A binder for this site must cover exposed aromatic and aliphatic side chains while satisfying the amides, charges and backbone groups scattered among them. The site is a mostly helical surface of the lysozyme inhibitor LprI N-terminal domain-containing protein from Sphingomonas panacis, and the binder is an 83-residue miniprotein. All structures and effects on binding are computed from a model's assessment of the interface, not measured.

Target sequence: MIMASAILFADTPVIAAQIDDEAAFKQALECRAYTDFGKSLLSKFPNMLRIITKQNFYWTRRSEDLGQKFHLPPEAVWMNSLVIELKSERADSVLASCLSASSKEAFR

Starting binder: PTLAEELLQLMEETDRQIEEAGVISEKIGQKILKAAVLPFMLWKASVKKAGGEPGGAEATERLNKQLIPLFKEILQDFDEEAA

Co-folded model of the target and the binder:
Amino acid sequence: MIMASAILFADTPVIAAQIDDEAAFKQALECRAYTDFGKSLLSKFPNMLRIITKQNFYWTRRSEDLGQKFHLPPEAVWMNSLVIELKSERADSVLASCLSASSKEAFR
Amino acid sequence: PTLAEELLQLMEETDRQIEEAGVISEKIGQKILKAAVLPFMLWKASVKKAGGEPGGAEATERLNKQLIPLFKEILQDFDEEAA
């Protein structure tokens, strides 16, 4: 009986690299959602709007690049960003993480 | 001036300072990003209250009371960095 051989084939690599990519994708979705909301507040203030828009553009592109790894078209990525729950108690840590990842180019 | 008028004036002045500076520090940028998203977070919190009304006068007053000091900090940072 070769039941052990069938078990070995069931050990195909779990998507461990995809777990890291999933965390990065969730970050990109959150950062996109936070910065997209900020654009509507600042619409009357063009220089502040420019700053938040550059951040939103970075995270939009990042989310779309990562979405390709999950076979998601840009429309589905956008829908995933829209459903992100934005919580005030997480905001400081989320924003610090977003800015740390993008900071040098986003404030020019 | 009302709180809303004071906040508007601070935001307009902040926008002028960004234009004049051209490039802002990461410190100032982080405060601007926080100011941009704070209204959404406070709005979500007020909706979670039992029977909460989004954008009500009480929520707006709480928002203005938090945003005004933040924009004053931003303007003070501009003054210090310009020196």
């Amino acid at each position: 009986m070769i039941m052990a051989s069938a078990i070995l084939f069931a050990d195909t690599p779990v998507i461990a690299a995809q777990i890291d990519d999933e965390a990065a994708f969730k970050q990109a979705l959150e950062c996109r959602a936070y910065t997209d909301f900020g654009k509507s507040l600042l619409s009357k203030f063009p220089n502040m709007l420019r700053i938040i828009t550059k951040q939103n553009f970075y995270w939009t592109r990042r989310s779309e690049d990562l979405g390709q790894k999950f076979h998601l078209p840009p429309e589905a990525v956008w829908m995933n960003s829209l459903v992100i729950e934005l919580k005030s108690e997480r905001a400081d840590s989320v924003l610090a993480s977003c800015l740390s990842a993008s900071s040098k180019e986003a404030f020019r | 001036p009302t709180l809303a008028e004071e906040l508007l004036q601070l935001m307009e002045e902040t926008d002028r300072q960004i234009e004049e500076a051209g490039v802002i520090s990461e410190k100032i940028g982080q405060k601007i990003l926080k100011a941009a998203v704070l209204p959404f977070m406070l709005w979500k919190a007020s909706v979670k209250k039992a029977g909460g009304e989004p954008g009500g006068a009480e929520a707006t007053e709480r928002l203005n009371k938090q945003l005004i000091p933040l924009f004053k900090e931003i303007l003070q940072d501009f003054d210090e960095e310009a020196a």

Each round alters the baseline, the best design so far. Swaps are always in the binder, and the contact partners given for binder residues always belong to the target.

## Round 1

M11Q+K34R+K44R+K48L alters Met11, which lies against target Phe45 and Met48, and Lys34, which pairs with Asp92. Binder Lys44 grazes Leu86, and Lys48 has no regular partner. The set is predicted to destabilize the complex. Arg34 keeps the salt bridge, but Gln11 loses Met48, suggesting that an amide suits this nonpolar patch less well than methionine.

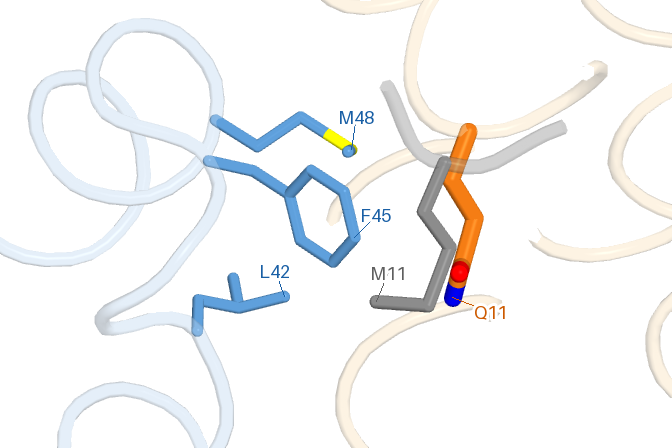
M11Q, with the old side chain gray, the new one orange, and target Leu42, Phe45 and Met48 blue. The close-ups each come from a single predicted structure, whose polar contacts are dashed; the discussion ignores those that don't recur across predictions.

## Round 2

P39I replaces a proline in helix 2 that rests on target Leu41. This swap is predicted to stabilize the complex greatly and is carried forward. Ile39 only brushes Leu41 and Leu42, while binder Trp43 settles onto Leu41 and some packing elsewhere disappears. Restoring a backbone NH may regularize the helix, since the contacts alone hardly explain the gain.

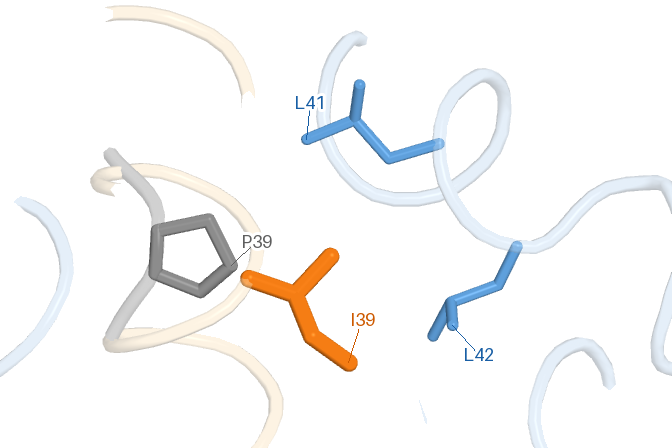
P39I near target Leu41 and Leu42, with the old binder overlaid on the new pose.

## Round 3

In E12K+I32K+V37L+F40Y, Glu12 starts against target Phe45, Ile32 against Ile51, Val37 just touching Leu95, and Phe40 against Phe37 and Leu86. The variant is predicted to destabilize the complex strongly. The binder shifts: Lys12 loosens, Lys32 finds no partner, Leu37 meets Leu42 and Leu95, and Tyr40 moves to Leu41. A charge at the formerly hydrophobic position 32 is one plausible cause.

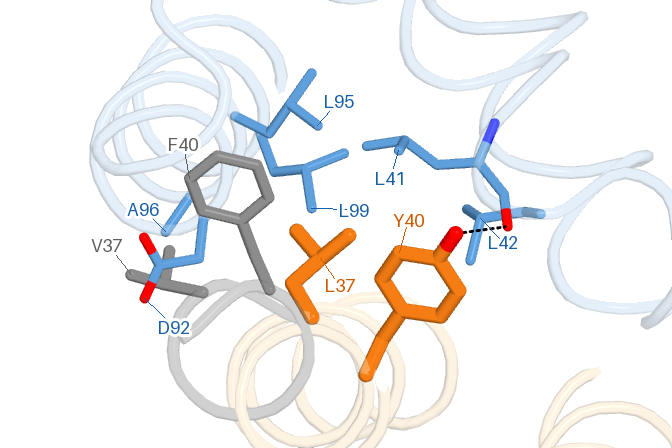
F40Y+V37L near target Leu41, Leu42 and Leu95, with the old binder overlaid on the new pose.

## Round 4

L8K+I24R+E26P+K34E replaces Leu8, on target Phe45, loop residue Ile24, on Ile51, and two residues currently without lasting contacts. Together the swaps are predicted to destabilize the complex markedly. Lys8 scarcely reaches Phase45, and Arg24 leaves Ile51. Lost hydrophobic cover probably contributes, though the other two swaps may also matter.

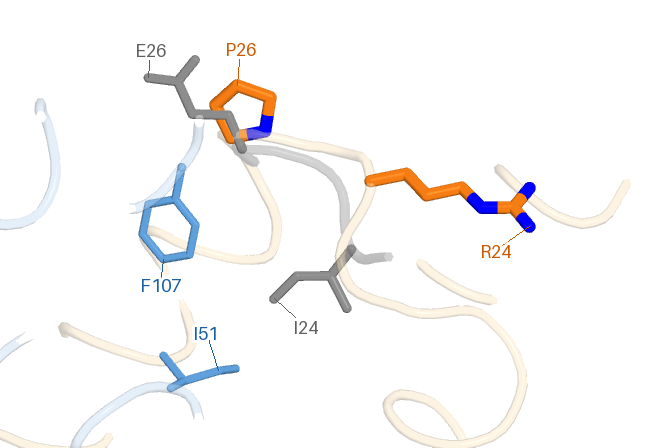
I24R+E26P near target Ile51 and Phe107.

## Round 5

G29Y+A36G+F40H+V47E lies wholly in helix 2. Gly29 skims target Phe107, Ala36 meets Ile52, Phe40 covers Phe37 and Leu86, and Val47 has no partner. The combination is predicted to stabilize the complex and becomes the baseline.

Tyr29 spreads across Ile51, Gln55, Leu99 and Arg108 and hydrogen-bonds to Gln55. His40 retains both packing partners and adds a hydrogen bond to the Asp36 backbone, while Gly36 makes only light contact and Glu47 none that lasts. Filling the space beside a glycine with a hydrogen-bonding ring is a likely benefit, but no swap is tested alone.

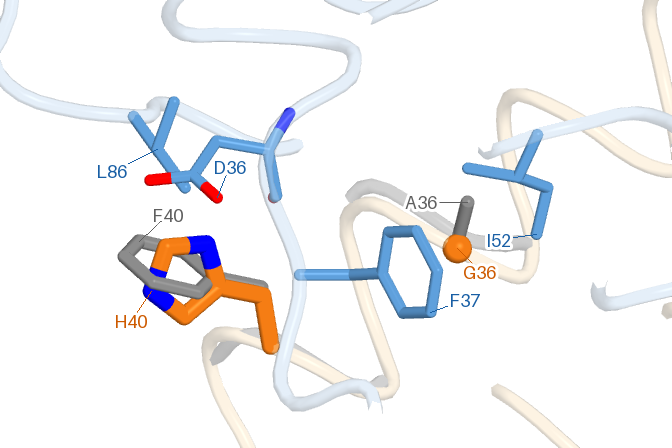
A36G+F40H near target Asp36, Phe37, Ile52 and Leu86, with the old binder overlaid on the new pose.

## Round 6

I24P+G36A+H40F+F78M changes Ile24, lightly on target Ile51, Gly36, lightly on Phe37 and Ile52, His40, bonded to Asp36, and the noncontacting Phe78. Predicted stability is about unchanged, so the baseline stays. In a shifted pose, Phe40 gains neighbors including Tyr34, Leu41 and Leu95, but binder Ile18 leaves Met48 and Ile51. The new packing may merely offset this loss and the missing hydrogen bond.

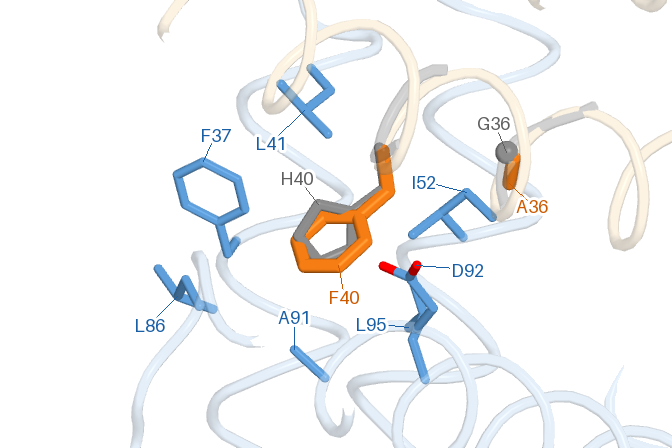
G36A+H40F near target Phe37, Leu41, Ile52, Leu86 and Leu95, with the old binder overlaid on the new pose.

## Round 7

Before E12Q+E19R+Q30W+I39V, Glu12 touches target Phe45, Glu19 hydrogen-bonds to Asn47, Gln30 bonds to the Asp92 backbone, and Ile39 grazes Leu42. These swaps are predicted to destabilize the complex. All four new residues pack against the target, but both hydrogen bonds vanish, as does one from the binder's Asp15 backbone to Asn47. Bulk seems a poor substitute for these polar links.

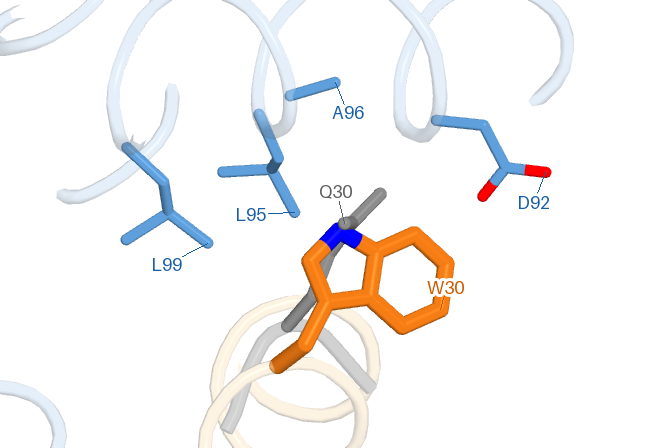
Q30W near target Asp92, Leu95, Ala96 and Leu99.

## Round 8

E12D shortens a helix 1 side chain lying against target Phe45. The complex is predicted to be about as stable as before, and the swap is not kept. Asp12 hardly reaches the ring, suggesting that this contact contributes little.

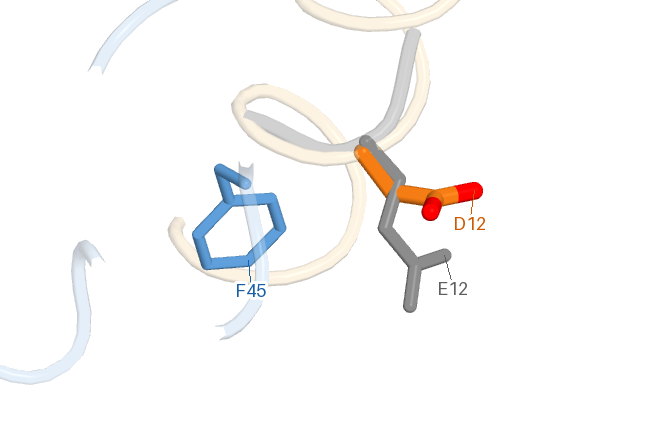
E12D beside target Phe45.

## Round 9

D15H replaces a helix 1 aspartate that touches target Phe45 and hydrogen-bonds to Asn47 and to the backbone of both Asn47 and Met48. This single swap is predicted to destabilize the complex severely, and no reliable bound arrangement emerges. The small carboxylate probably caps exposed NH groups at the start of a target helix, a job for which histidine's ring is poorly shaped.

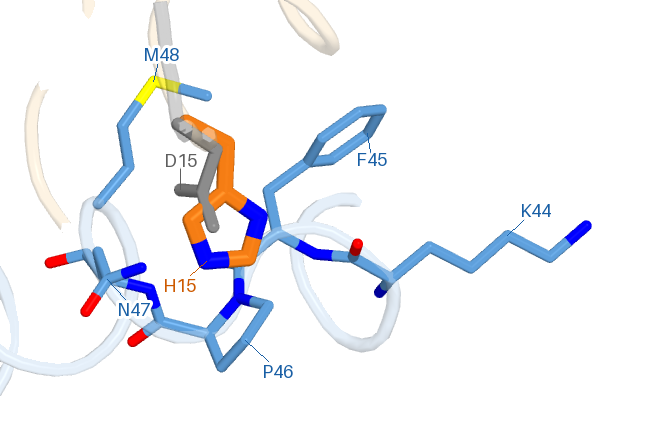
D15H overlaid on the earlier pose, near target Phe45, Asn47 and Met48.

## Round 10

E12R+E19Y+I32F+V37S changes Glu12 on target Phe45, Glu19 on Asn47, Ile32 among Met48, Ile51 and Ile52, and Val37 against Tyr34 and Leu86. The result is predicted to destabilize the complex substantially. Phe32 loses Ile51, and Ser37 gives up Leu86 while bonding to the Tyr34 backbone. Binder positions 15, 19 and 30 each lose a hydrogen bond, perhaps because the altered shapes disturb the wider fit.

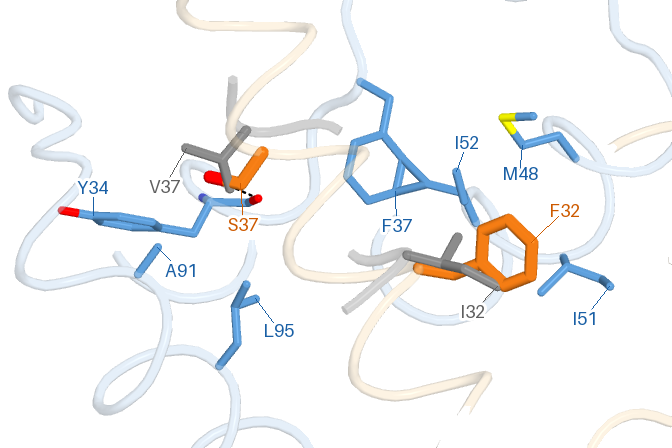
I32F+V37S near target Tyr34, Met48, Ile51 and Ile52.

## Round 11

L8E+Y29W+L33D+L38I alters Leu8 on target Phe45, Tyr29 bonded to Gln55, Leu38 on Ser88, and Leu33 amid Ile52, Gln55, Leu95 and Leu99. It is predicted to destabilize the complex sharply. Although Glu8 forms a salt bridge with target Lys44, Trp29 loses the Gln55 bond, Asp33 keeps only Leu95, and Ile38 disengages. Placing a carboxylate among nonpolar side chains is likely costly.

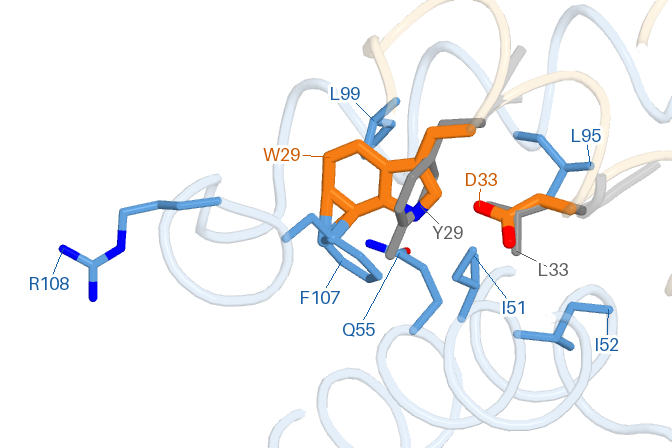
Y29W+L33D near target Ile51, Ile52, Gln55, Leu95 and Leu99.

## Round 12

D15E+E19V+E26H+F71Y replaces two hydrogen-bond partners of target Asn47, along with Glu26, paired with Arg108, and Phe71, which reaches Met48 from helix 3. The set is predicted to destabilize the complex heavily, leaving the binder's placement uncertain. Glutamate may be too long for the Asp15 network, though three other swaps cloud that reading.

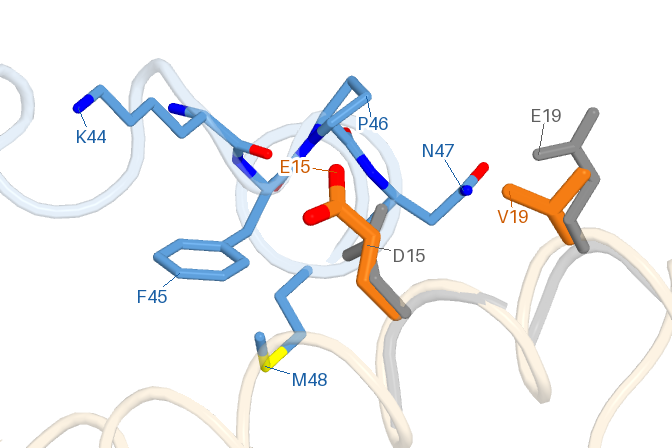
D15E+E19V overlaid on the earlier pose, near target Phe45, Asn47 and Met48.

## Round 13

E12A trims the glutamate against target Phe45 to a methyl group. It is predicted neither to stabilize nor to destabilize the complex appreciably, and the baseline stands. Ala12 makes only glancing contact, so neither charge nor length appears necessary here.

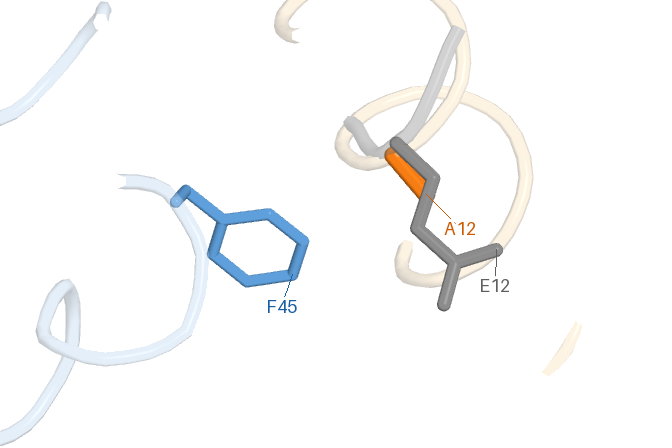
E12A beside target Phe45.

## Round 14

M11R+Y29W+L33I+I39L changes Met11 on target Phe45 and Met48, Tyr29 and Leu33 around Gln55 and Leu99, and Ile39 at the edge of Leu42. These swaps are predicted to destabilize the complex greatly. With no dependable pose, new contacts cannot be assigned. Charge at position 11 or altered shapes along helix 2 could be responsible.

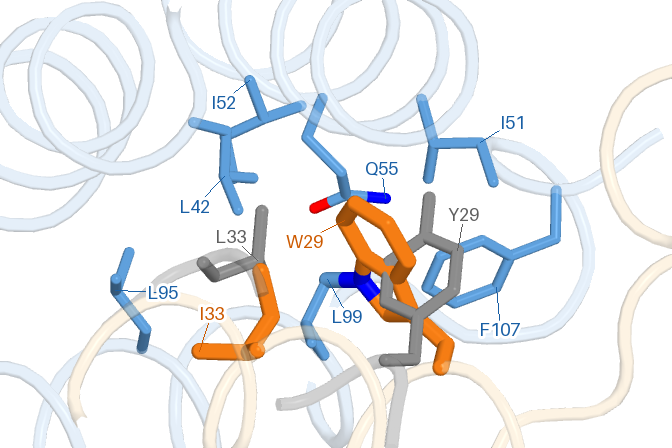
Y29W+L33I near target Ile51, Ile52, Gln55, Leu95 and Leu99.

## Round 15

In L8I+E19R+L33E+V37I, the outgoing residues are Leu8 on target Phe45, Glu19 on Asn47, Leu33 in its largely nonpolar pocket, and Val37 on Tyr34 and Leu86. The variant is predicted to destabilize the complex. Glu33 keeps Gln55 and Leu95 but loses Ile52 and Leu99, while Ile8 loosens and Arg19 makes no hydrogen bond. An acid again seems ill suited to position 33.

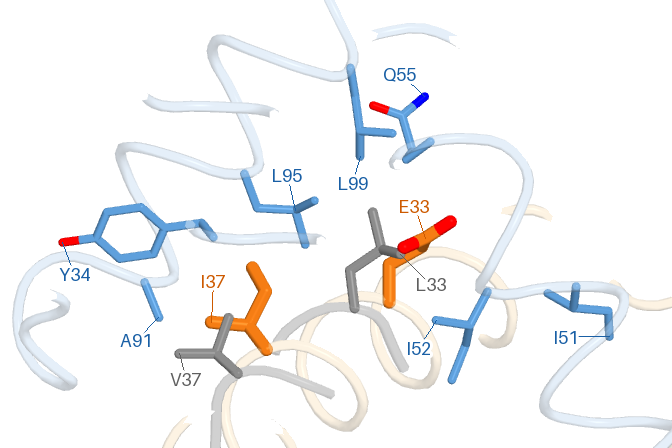
L33E+V37I near target Tyr34, Ile52, Gln55, Leu95 and Leu99.

## Round 16

E19D shortens the glutamate hydrogen-bonded to target Asn47. Predicted stability holds roughly level, and the swap is set aside. Asp19 only brushes Asn47, and binder Trp43 leaves Leu41, so both interactions appear dispensable.

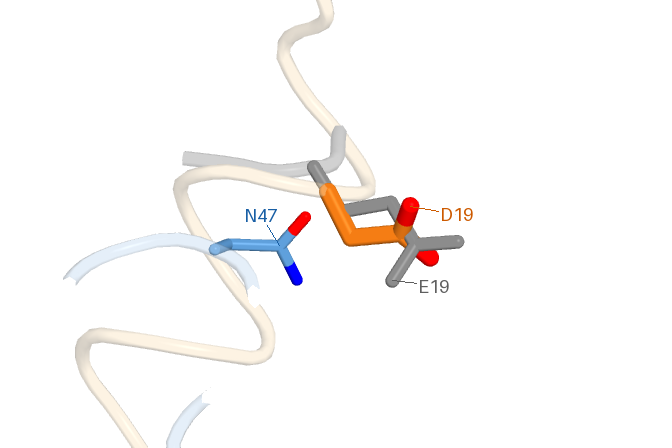
E19D beside target Asn47.

## Round 17

E19F+E26G+H40R+Q66E replaces Glu19, Glu26 and His40, the polar partners of target Asn47, Arg108 and Asp36 respectively, and Gln66, which skims Ser88. The predicted effect is about neutral, leaving the baseline in place. Phe19 lies against Asn47, and Gly26 gives up the salt bridge. Arg40 preserves histidine's packing and its bond to the Asp36 backbone, which may explain the tolerance there.

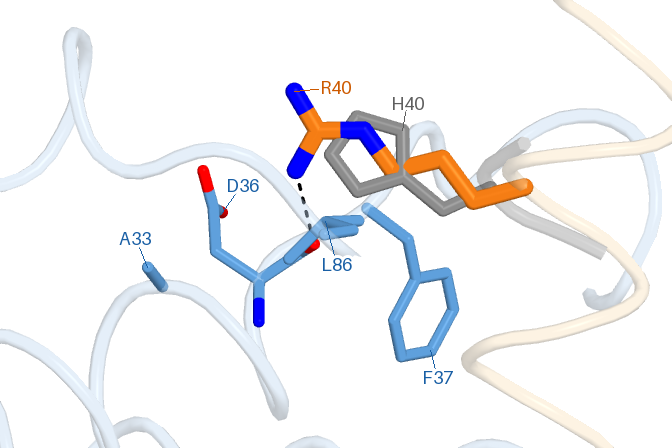
H40R near target Ala33, Asp36, Phe37 and Leu86.

## The resulting binder

The best design comes from round 5 and carries G29Y+A36G+P39I+F40H+V47E. Its interface is confidently modelled, and its complex is predicted to be far more stable than the starting one.

Final binder: PTLAEELLQLMEETDRQIEEAGVISEKIYQKILKAGVLIHMLWKASEKKAGGEPGGAEATERLNKQLIPLFKEILQDFDEEAA

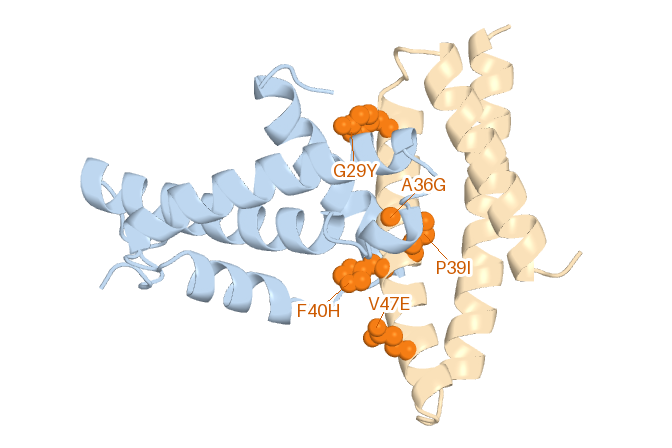
The final complex, with the target pale blue, the binder pale orange, and side chains that differ from the start as orange spheres.

On binder helix 1, the predictions favor aspartate at position 15, hydrogen-bonded to target Asn47 and Met48, with nonpolar Leu8 and Met11 covering target Phe45. On helix 2, they favor isoleucine over proline at position 39. Single swaps support the choices at 15 and 39, while the other preferences are inferred from combinations.

Those combinations favor tyrosine at 29, bonded to target Gln55, and glutamine at 30, bonded to the target Asp92 backbone. Aliphatic Ile32, Leu33 and Val37 cover the hydrophobic surface that includes target Tyr34, Ile51, Ile52, Leu95 and Leu99. Position 40 accommodates histidine, arginine or phenylalanine against target Phe37 and Leu86, and positions 12 and 19 tolerate shorter side chains. The predictions argue against replacing Asp15, putting charge at 8, 11, 32 or 33, or fitting larger rings at 29, 30 or 32.